Side-chain changes in an antibody against acylphosphatase

The target was an acylphosphatase from Lactobacillales: MKHLSINVDGLVQGVGFRYSTLQVAVELGVTGTVRNELDGSVSIEAEAPQKELYIFLNRVKSSPSPFGKVRKLDYTFSDDLQHYKKFTVIG

The starting binder was an antibody Fv, with heavy and light variable domains: VH: QVQLQQSGAELMKPGASVKISCKATGYTAKNYSIEWVKQRPGHGLEWIGEIIPVIDLIHYNEKFKGKATFTADKSSNTAYMQLSSLTSEDSAVYYCARAIIGGGLYPLYWGQGTSVTVSS VL: DIKMTQSPSSMYASLGERVTITCKASQDISYLLNWFQQKPGKSPKTLIYRADRLMDGVPSRFSGSGSGQDYSLTISSLEYEDMGIYYCLQYEDLPNTFGSGTKLEIK

Predicted structure:
């Protein structure tokens, strides 16, 4: 189990990005959170086995919403788990 | 059922390269990895590395970096491993195995193995 | 690298006997472990995935258990066809690593 933090810049708010991200997370069995930030970015916290997280990251980078566009993506892996029970849209 | 068919046995000279194929037939999942494994008598099973074709991601065991090279042809559901600069230590049975990825549930389906013998 | 310590390295058992094989990881692997059987001259066959999930077509006499660093494969009543070598594999972290194997022979 790994923890993955992602911050996404681009056309990512108001385009169904968070809810499309939730659908991808459920498909892969990824737990965590997604939220809009005040600066127009989206922040994601994700926990799963390593292979699932690589696929999840790739899907986010390519925008899970057909109406979104990712211009910049920053991410960090860690072993410091929060132990999320499900994937939740929180803001 | 998923079946993995590997290419046939190879008798090779030292210093040569060999390319082993691994073709998947039957039902195929979108999210999968191909794992490559080495087995020498008395050495058990050794993980060489993996390829995740949907995202073009490759991981090598550091021990095999520079020895093994992975490629995949998604249209034919075939993965390849090339072994370079062969020595007698490369004489082994090589397996491919396919893992379906999701929820940490990695059922592995194994190929039949490919014997590589490096002559002196 | 996560070291997998598999025990025993070999064993003899009688038909109908309960058999337990163990793997200990050098760190917590969060159930991310598979068990394989390899019969003489054959490729490995997956028995158990994610520590305790039985692969389709594998007899119910096989079961997996464990958590954290400690995992076990159990055969509730040994049958002749169960002879072979058993391996575990952790997939929590790269490189993925196998246990050294347990050779199961029937007396």

Residues are numbered sequentially along each chain, not by an antibody convention. The site centred on the target's helical stretch Q50 to N58 and the preceding P49, with M1, K2, L81 and the segment V26 to G29 around it. All structures and all shifts in binding were computed, and none was measured. Each design was compared with the reference, the best design up to that point.

Light-chain E92->W replaced a CDR-L3 glutamate that hydrogen-bonded to the backbone of target M1. The change was expected to weaken binding greatly. No reliable pose emerged, so the cause was uncertain, but a bulky, uncharged ring was probably a poor substitute for a carboxylate.

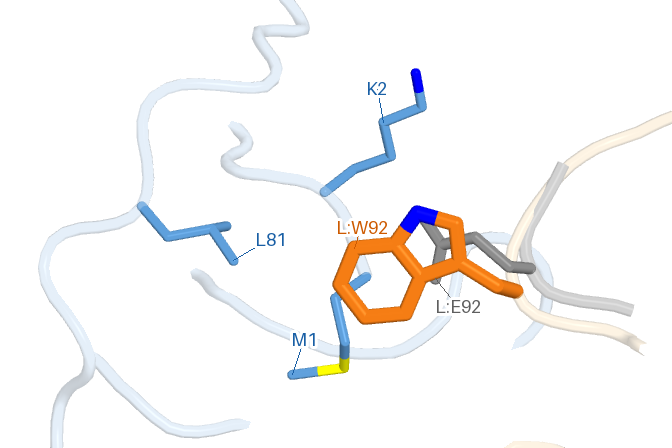
Light-chain E92->W is shown near target M1, K2 and L81, with the old side chain gray, the new one orange and target residues blue. Only one of the repeated predictions is pictured each time, with dashes for its possible hydrogen bonds; only those that persist from model to model count as bonds in the text.

Light-chain S30->Y changed a CDR-L1 serine that only grazed target M1. After this change, the modelled binder held the target more tightly than the reference did. The tyrosine packed against target M1 and L81, although heavy-chain S33 lost its contact with target K51. The ring probably covered hydrophobic surface beyond the serine's reach. This design became the reference.

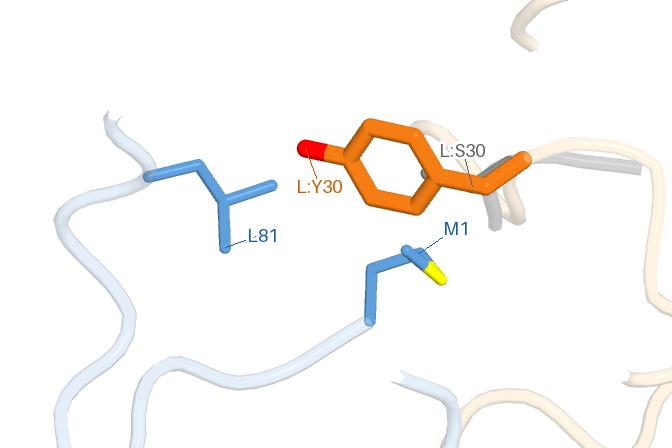
Light-chain S30->Y is shown with target M1 and L81.

Light-chain L94->H altered a CDR-L3 leucine in marginal contact with target Q50. The prediction was that the target would find this binder a much looser partner. The complex could not be modelled with confidence, leaving no contacts to explain the loss.

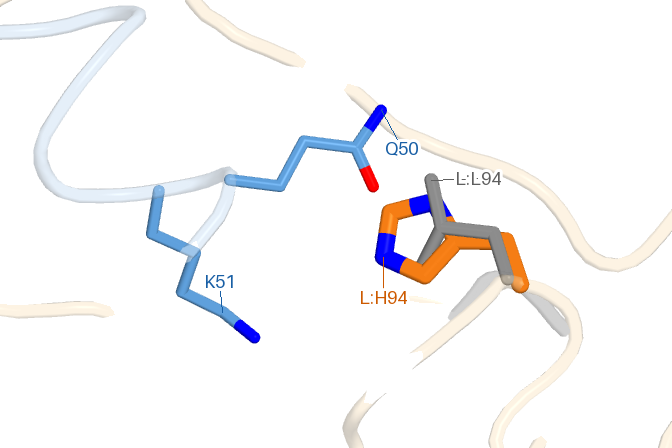
Light-chain L94->H is laid onto the earlier design's pose beside target Q50 and K51.

Light-chain E92->S put a small polar residue in place of the glutamate bonded to the target M1 backbone. Compared with the reference, it produced far looser predicted binding. Again the pose was uncertain. Since both a small and a large neutral residue had fared badly, the missing charge seemed a likelier cause than bulk.

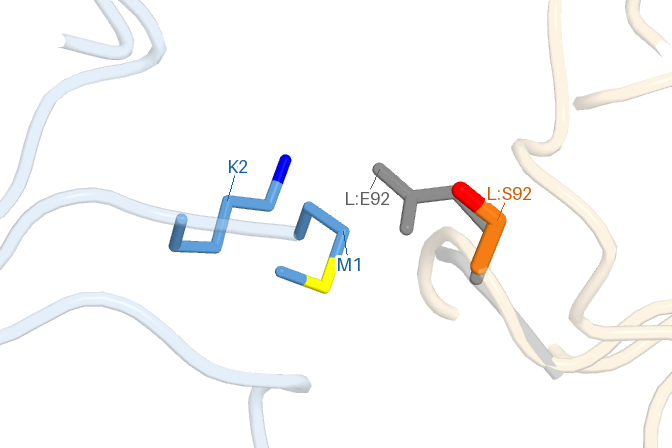
Light-chain E92->S is laid onto the earlier design's pose beside target M1 and K2.

Heavy-chain I55->V shortened a CDR-H2 isoleucine that lay against target Y54, I55 and N58. The binder bearing it underperformed the reference in the prediction. Valine still met target I55 and N58 but no longer reached Y54, suggesting that the extra carbon had provided useful packing on the helix.

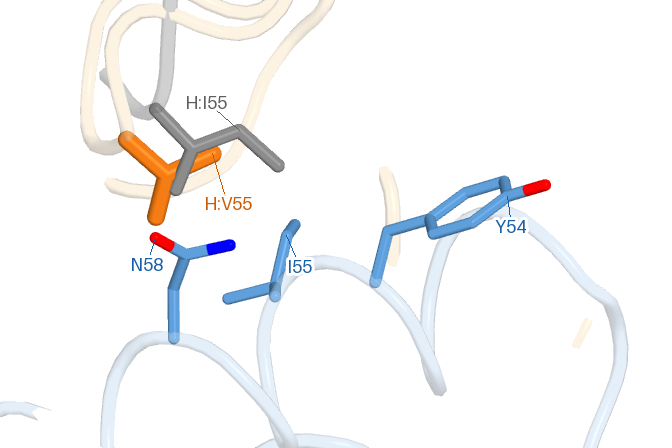
Heavy-chain I55->V is shown with target Y54, I55 and N58.

Light-chain L32->Y enlarged a CDR-L1 leucine that rested on target P49. With it in place, the target was predicted to be engaged far worse than by the reference. No dependable pose was obtained. Aromatic rings often pack well on proline, but here the leucine may already have filled the available space.

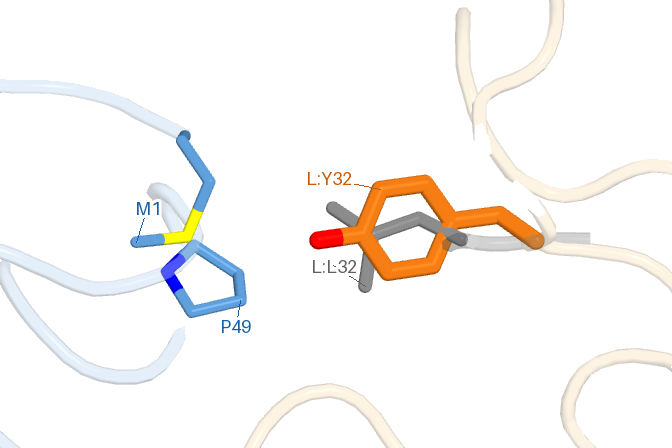
Light-chain L32->Y is shown with target M1 and P49.

Heavy-chain G103->Y added a side chain to a CDR-H3 glycine whose backbone hydrogen-bonded to target E52 and to the backbone of target L28. The change was expected to improve binding. Those bonds survived, while the tyrosine packed against target L28 and G29 and hydrogen-bonded to the backbone of target V26. It apparently extended the interface without disturbing the loop's hold. This design became the reference.

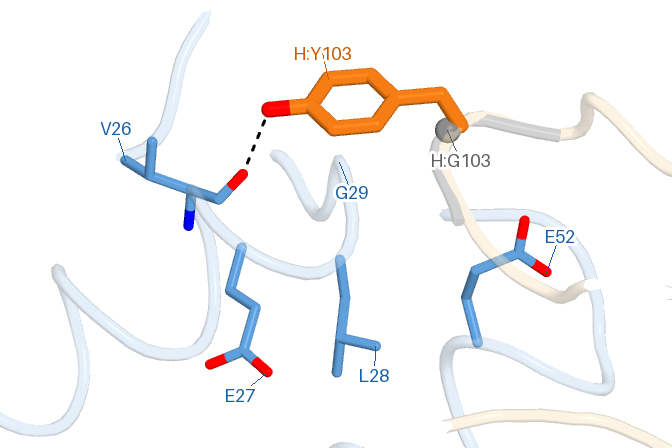
Heavy-chain G103->Y is shown with target V26, E27, L28, G29 and E52.

Light-chain L94->Y replaced the leucine that, in the current reference, packed against target Q50. After this change, the binder was predicted to hold the target much more tightly. Tyrosine also packed on Q50, and its neighbours shifted: the light-chain E92 backbone and light-chain D93 both gained hydrogen bonds to Q50, while E92 gave up a salt bridge it had by then formed with target K2. The benefit may have come partly from a better-seated CDR-L3. This design became the reference.

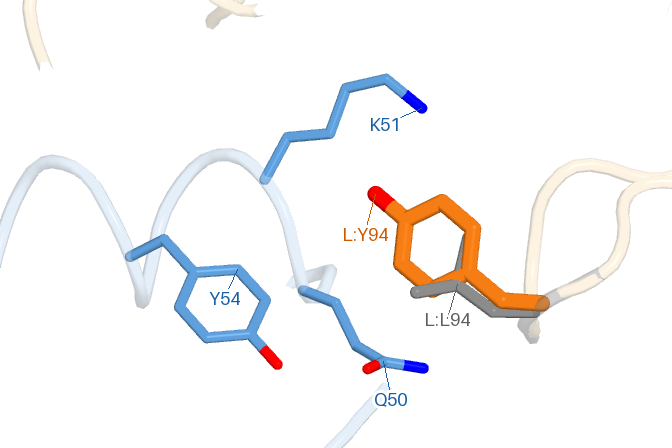
Light-chain L94->Y is shown with target Q50, K51 and Y54.

Light-chain D93->S removed an aspartate that formed a salt bridge with target K2 and a hydrogen bond with target Q50. The target was expected to find this binder a looser partner. Serine merely brushed Q50, the light-chain E92 backbone lost its bond to Q50, and heavy-chain S33, which had regained contact with target K51, lost it. The carboxylate had probably helped anchor the loop.

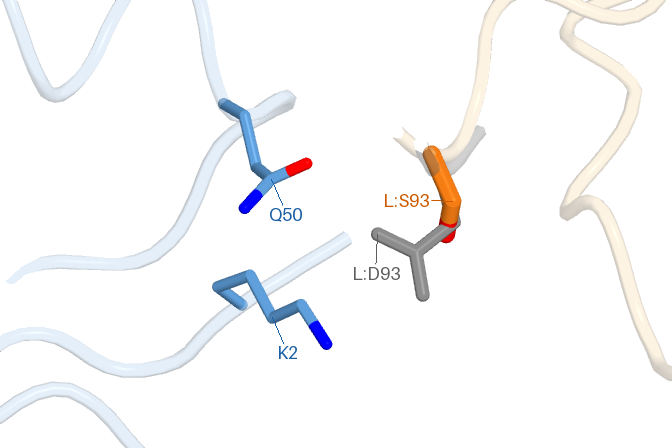
Light-chain D93->S is shown with target K2 and Q50.

Light-chain E92->K reversed the charge of the residue now bonded to the target M1 backbone and, through its own backbone, to target Q50. Against the reference, it produced much looser computed binding. Lysine kept the Q50 bond and formed a salt bridge with target D79, but lost the M1 bond and sat near the positive target K2. Light-chain D93 also ended up near the like-charged D79. The new salt bridge apparently could not offset the lost bond and the repulsions.

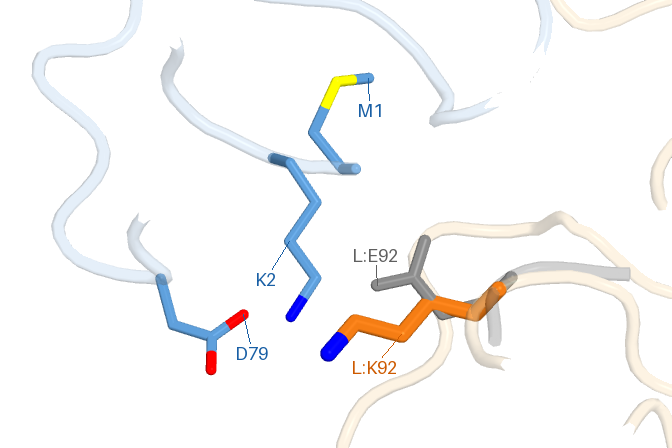
Light-chain E92->K is shown with target M1, K2 and D79.

Light-chain Y94->F took the hydroxyl off the tyrosine lying against target Q50. The resulting binder fell far short of the reference in predicted binding. Phenylalanine still packed on Q50, so the contacts did not explain the drop. The comparison pointed to the hydroxyl, although no hydrogen bond from it to the target had been identified.

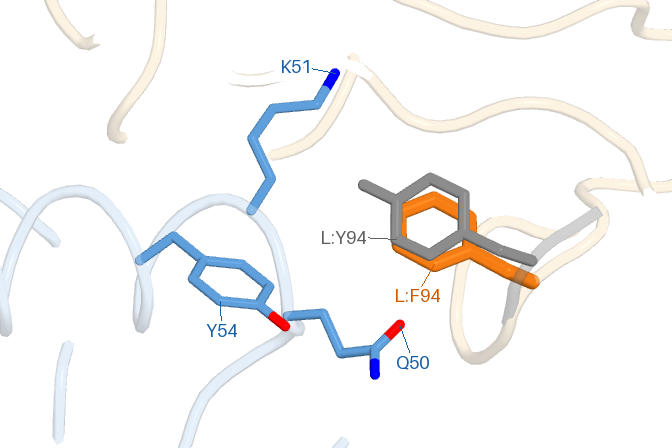
Light-chain Y94->F is shown with target Q50, K51 and Y54.

Heavy-chain G102->E changed a CDR-H3 glycine whose backbone hydrogen-bonded to target E52. With it in place, the modelled target was engaged worse than by the reference. The glutamate made only faint contact with E52, heavy-chain Y103 lost its backbone bond to target L28, and light-chain E92 lay near the like-charged target D79. An acidic side chain beside E52 probably unsettled the loop.

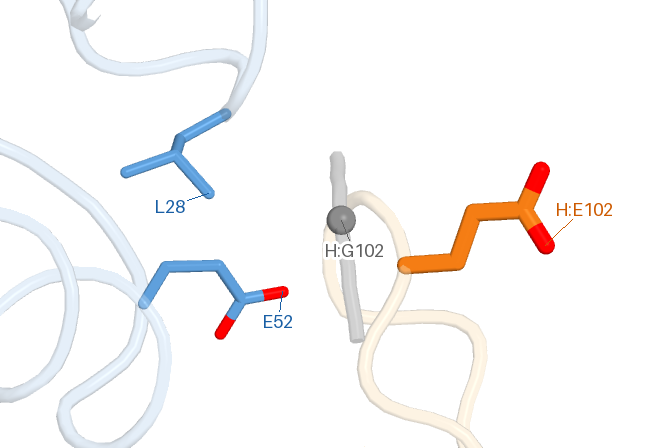
Heavy-chain G102->E is shown with target L28 and E52.

Heavy-chain I52->L swapped a CDR-H2 isoleucine, packed against target K51, for its isomer. The change was expected to leave binding about as it was. Leucine touched target I55 as well as K51, while heavy-chain S33 lost contact with K51. Either aliphatic shape seemed to serve, and the reference kept its isoleucine.

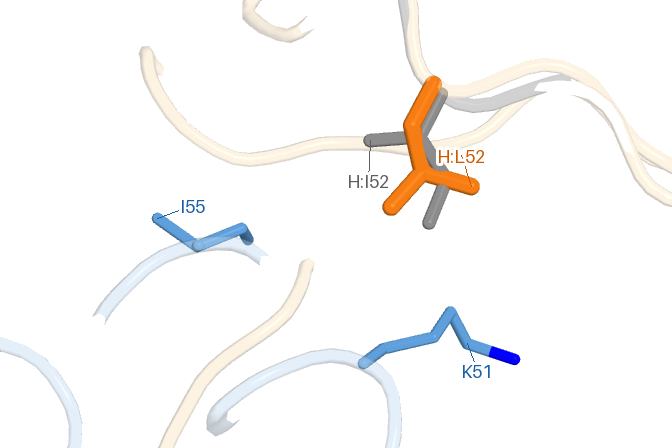
Heavy-chain I52->L is shown with target K51 and I55.

Heavy-chain N31->L replaced a CDR-H1 asparagine that rested on target I55. After this change, the binder held the target more loosely in the prediction. Leucine lay against the same residue, so the contacts offered no explanation. A hydrophobic neighbour on the target was evidently no guarantee that a more hydrophobic side chain would help.

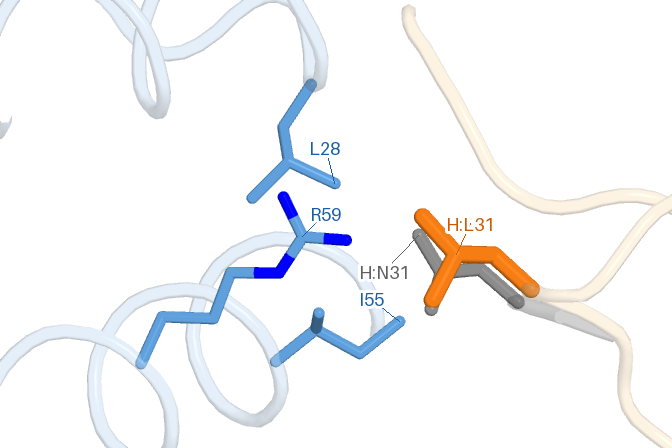
Heavy-chain N31->L is shown with target L28, I55 and R59.

Light-chain E92->D shortened the acidic residue bonded to the target M1 backbone and to target Q50. The target was predicted to find this binder an essentially unchanged partner. Aspartate preserved both interactions. Set beside tryptophan, serine and lysine, it suggested that the carboxylate mattered more than its exact reach. The reference kept its glutamate.

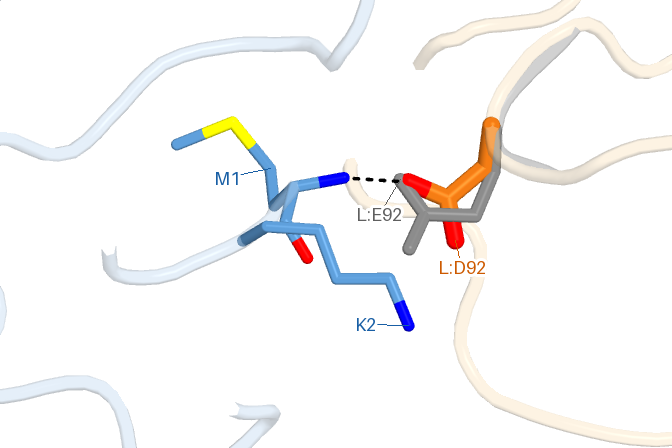
Light-chain E92->D is shown with target M1 and K2.

Light-chain D93->N neutralised the aspartate that engaged target K2 and Q50, while keeping its shape. Compared with the reference, it gave looser predicted binding. Asparagine hydrogen-bonded to K2 but lost Q50, and light-chain E92 took over the salt bridge with K2. As with serine, a neutral polar group seemed unable to do the aspartate's whole job.

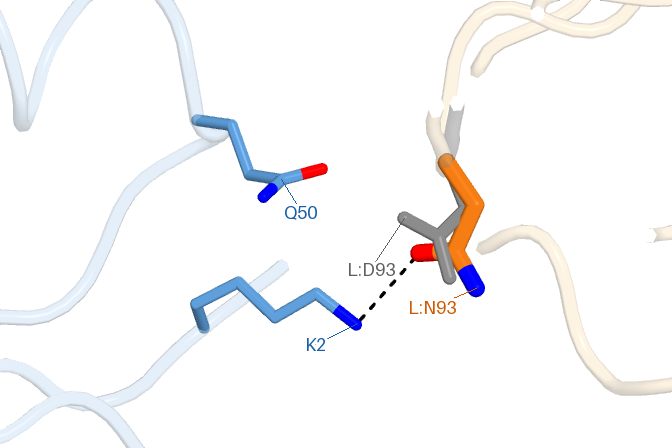
Light-chain D93->N is shown with target K2 and Q50.

Light-chain Y94->I put a branched aliphatic residue in place of the ring packed against target Q50. The binder bearing it was computed to underperform the reference. Isoleucine scarcely reached Q50, light-chain E92 and D93 lost their hydrogen bonds to it, and E92 returned to a salt bridge with target K2, much as with leucine. Isoleucine nevertheless cost less than phenylalanine had, and histidine had also fared poorly, so the advantage seemed specific to tyrosine and not to rings in general.

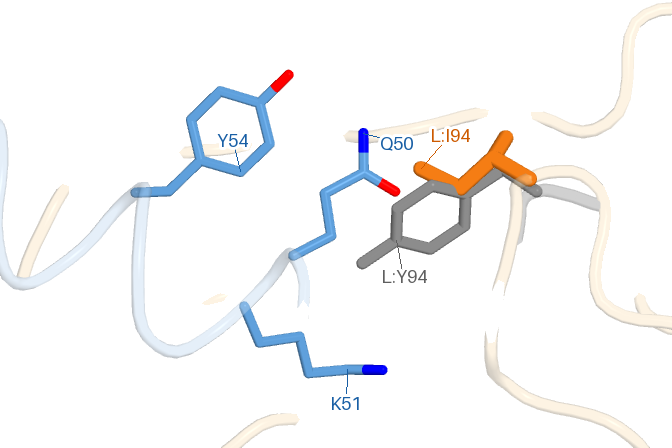
Light-chain Y94->I is shown with target Q50, K51 and Y54.

Heavy-chain G104->N changed another CDR-H3 glycine with a backbone hydrogen bond to target E52. With it in place, the target was expected to be engaged worse than by the reference. Asparagine kept that bond and packed against target P49, but heavy-chain G102 lost its own bond to E52. The side chain probably distorted the loop at a cost greater than the added contact was worth.

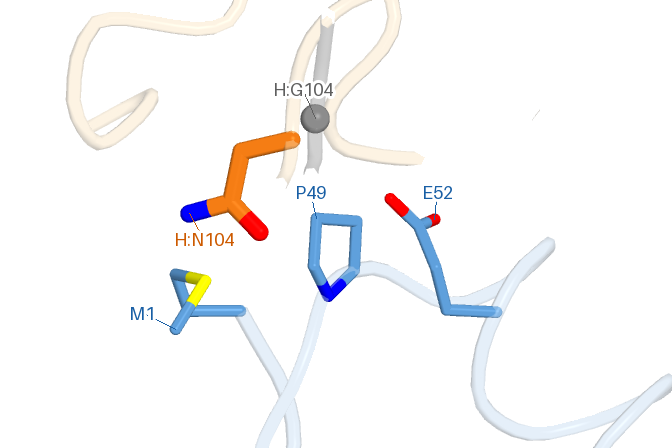
Heavy-chain G104->N is shown with target M1, P49 and E52.

The best design overall carried light-chain S30->Y, heavy-chain G103->Y and light-chain L94->Y. It was predicted to bind far better than the starting antibody, and its interface was modelled with confidence.

Its sequence was: VH: QVQLQQSGAELMKPGASVKISCKATGYTAKNYSIEWVKQRPGHGLEWIGEIIPVIDLIHYNEKFKGKATFTADKSSNTAYMQLSSLTSEDSAVYYCARAIIGYGLYPLYWGQGTSVTVSS VL: DIKMTQSPSSMYASLGERVTITCKASQDIYYLLNWFQQKPGKSPKTLIYRADRLMDGVPSRFSGSGSGQDYSLTISSLEYEDMGIYYCLQYEDYPNTFGSGTKLEIK

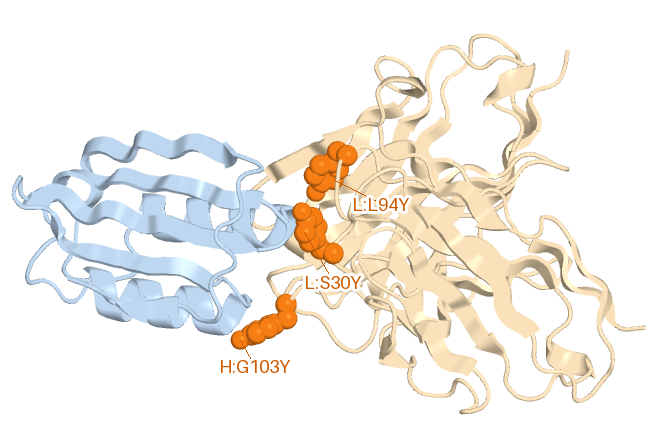
The whole final complex is shown with the target pale blue, the binder pale orange and the side chains that differ from the start as orange spheres.

On the heavy-chain side, the predictions favored a CDR-H3 backbone hydrogen-bonded to target E52, with glycine at 102 and 104 and a tyrosine at 103 reaching target V26, L28 and G29. They favored isoleucine over valine at heavy-chain 55 and asparagine over leucine at 31, and accepted isoleucine or leucine at 52. Heavy-chain E50 paired with target K51, and heavy-chain L57, H59, I101 and Y106 lay along the helix, but these were never varied.

On the light-chain side, the predictions favored tyrosine at 30 over target M1 and L81, leucine at 32 against target P49, either acidic residue at 92 by the target M1 backbone, aspartate at 93 between target K2 and Q50, and tyrosine with its hydroxyl at 94 against Q50. They argued against neutral or positive residues at light-chain 92, loss of the charge at 93, tyrosine at 32, and new side chains that disturbed the hold of heavy-chain CDR-H3 on target E52.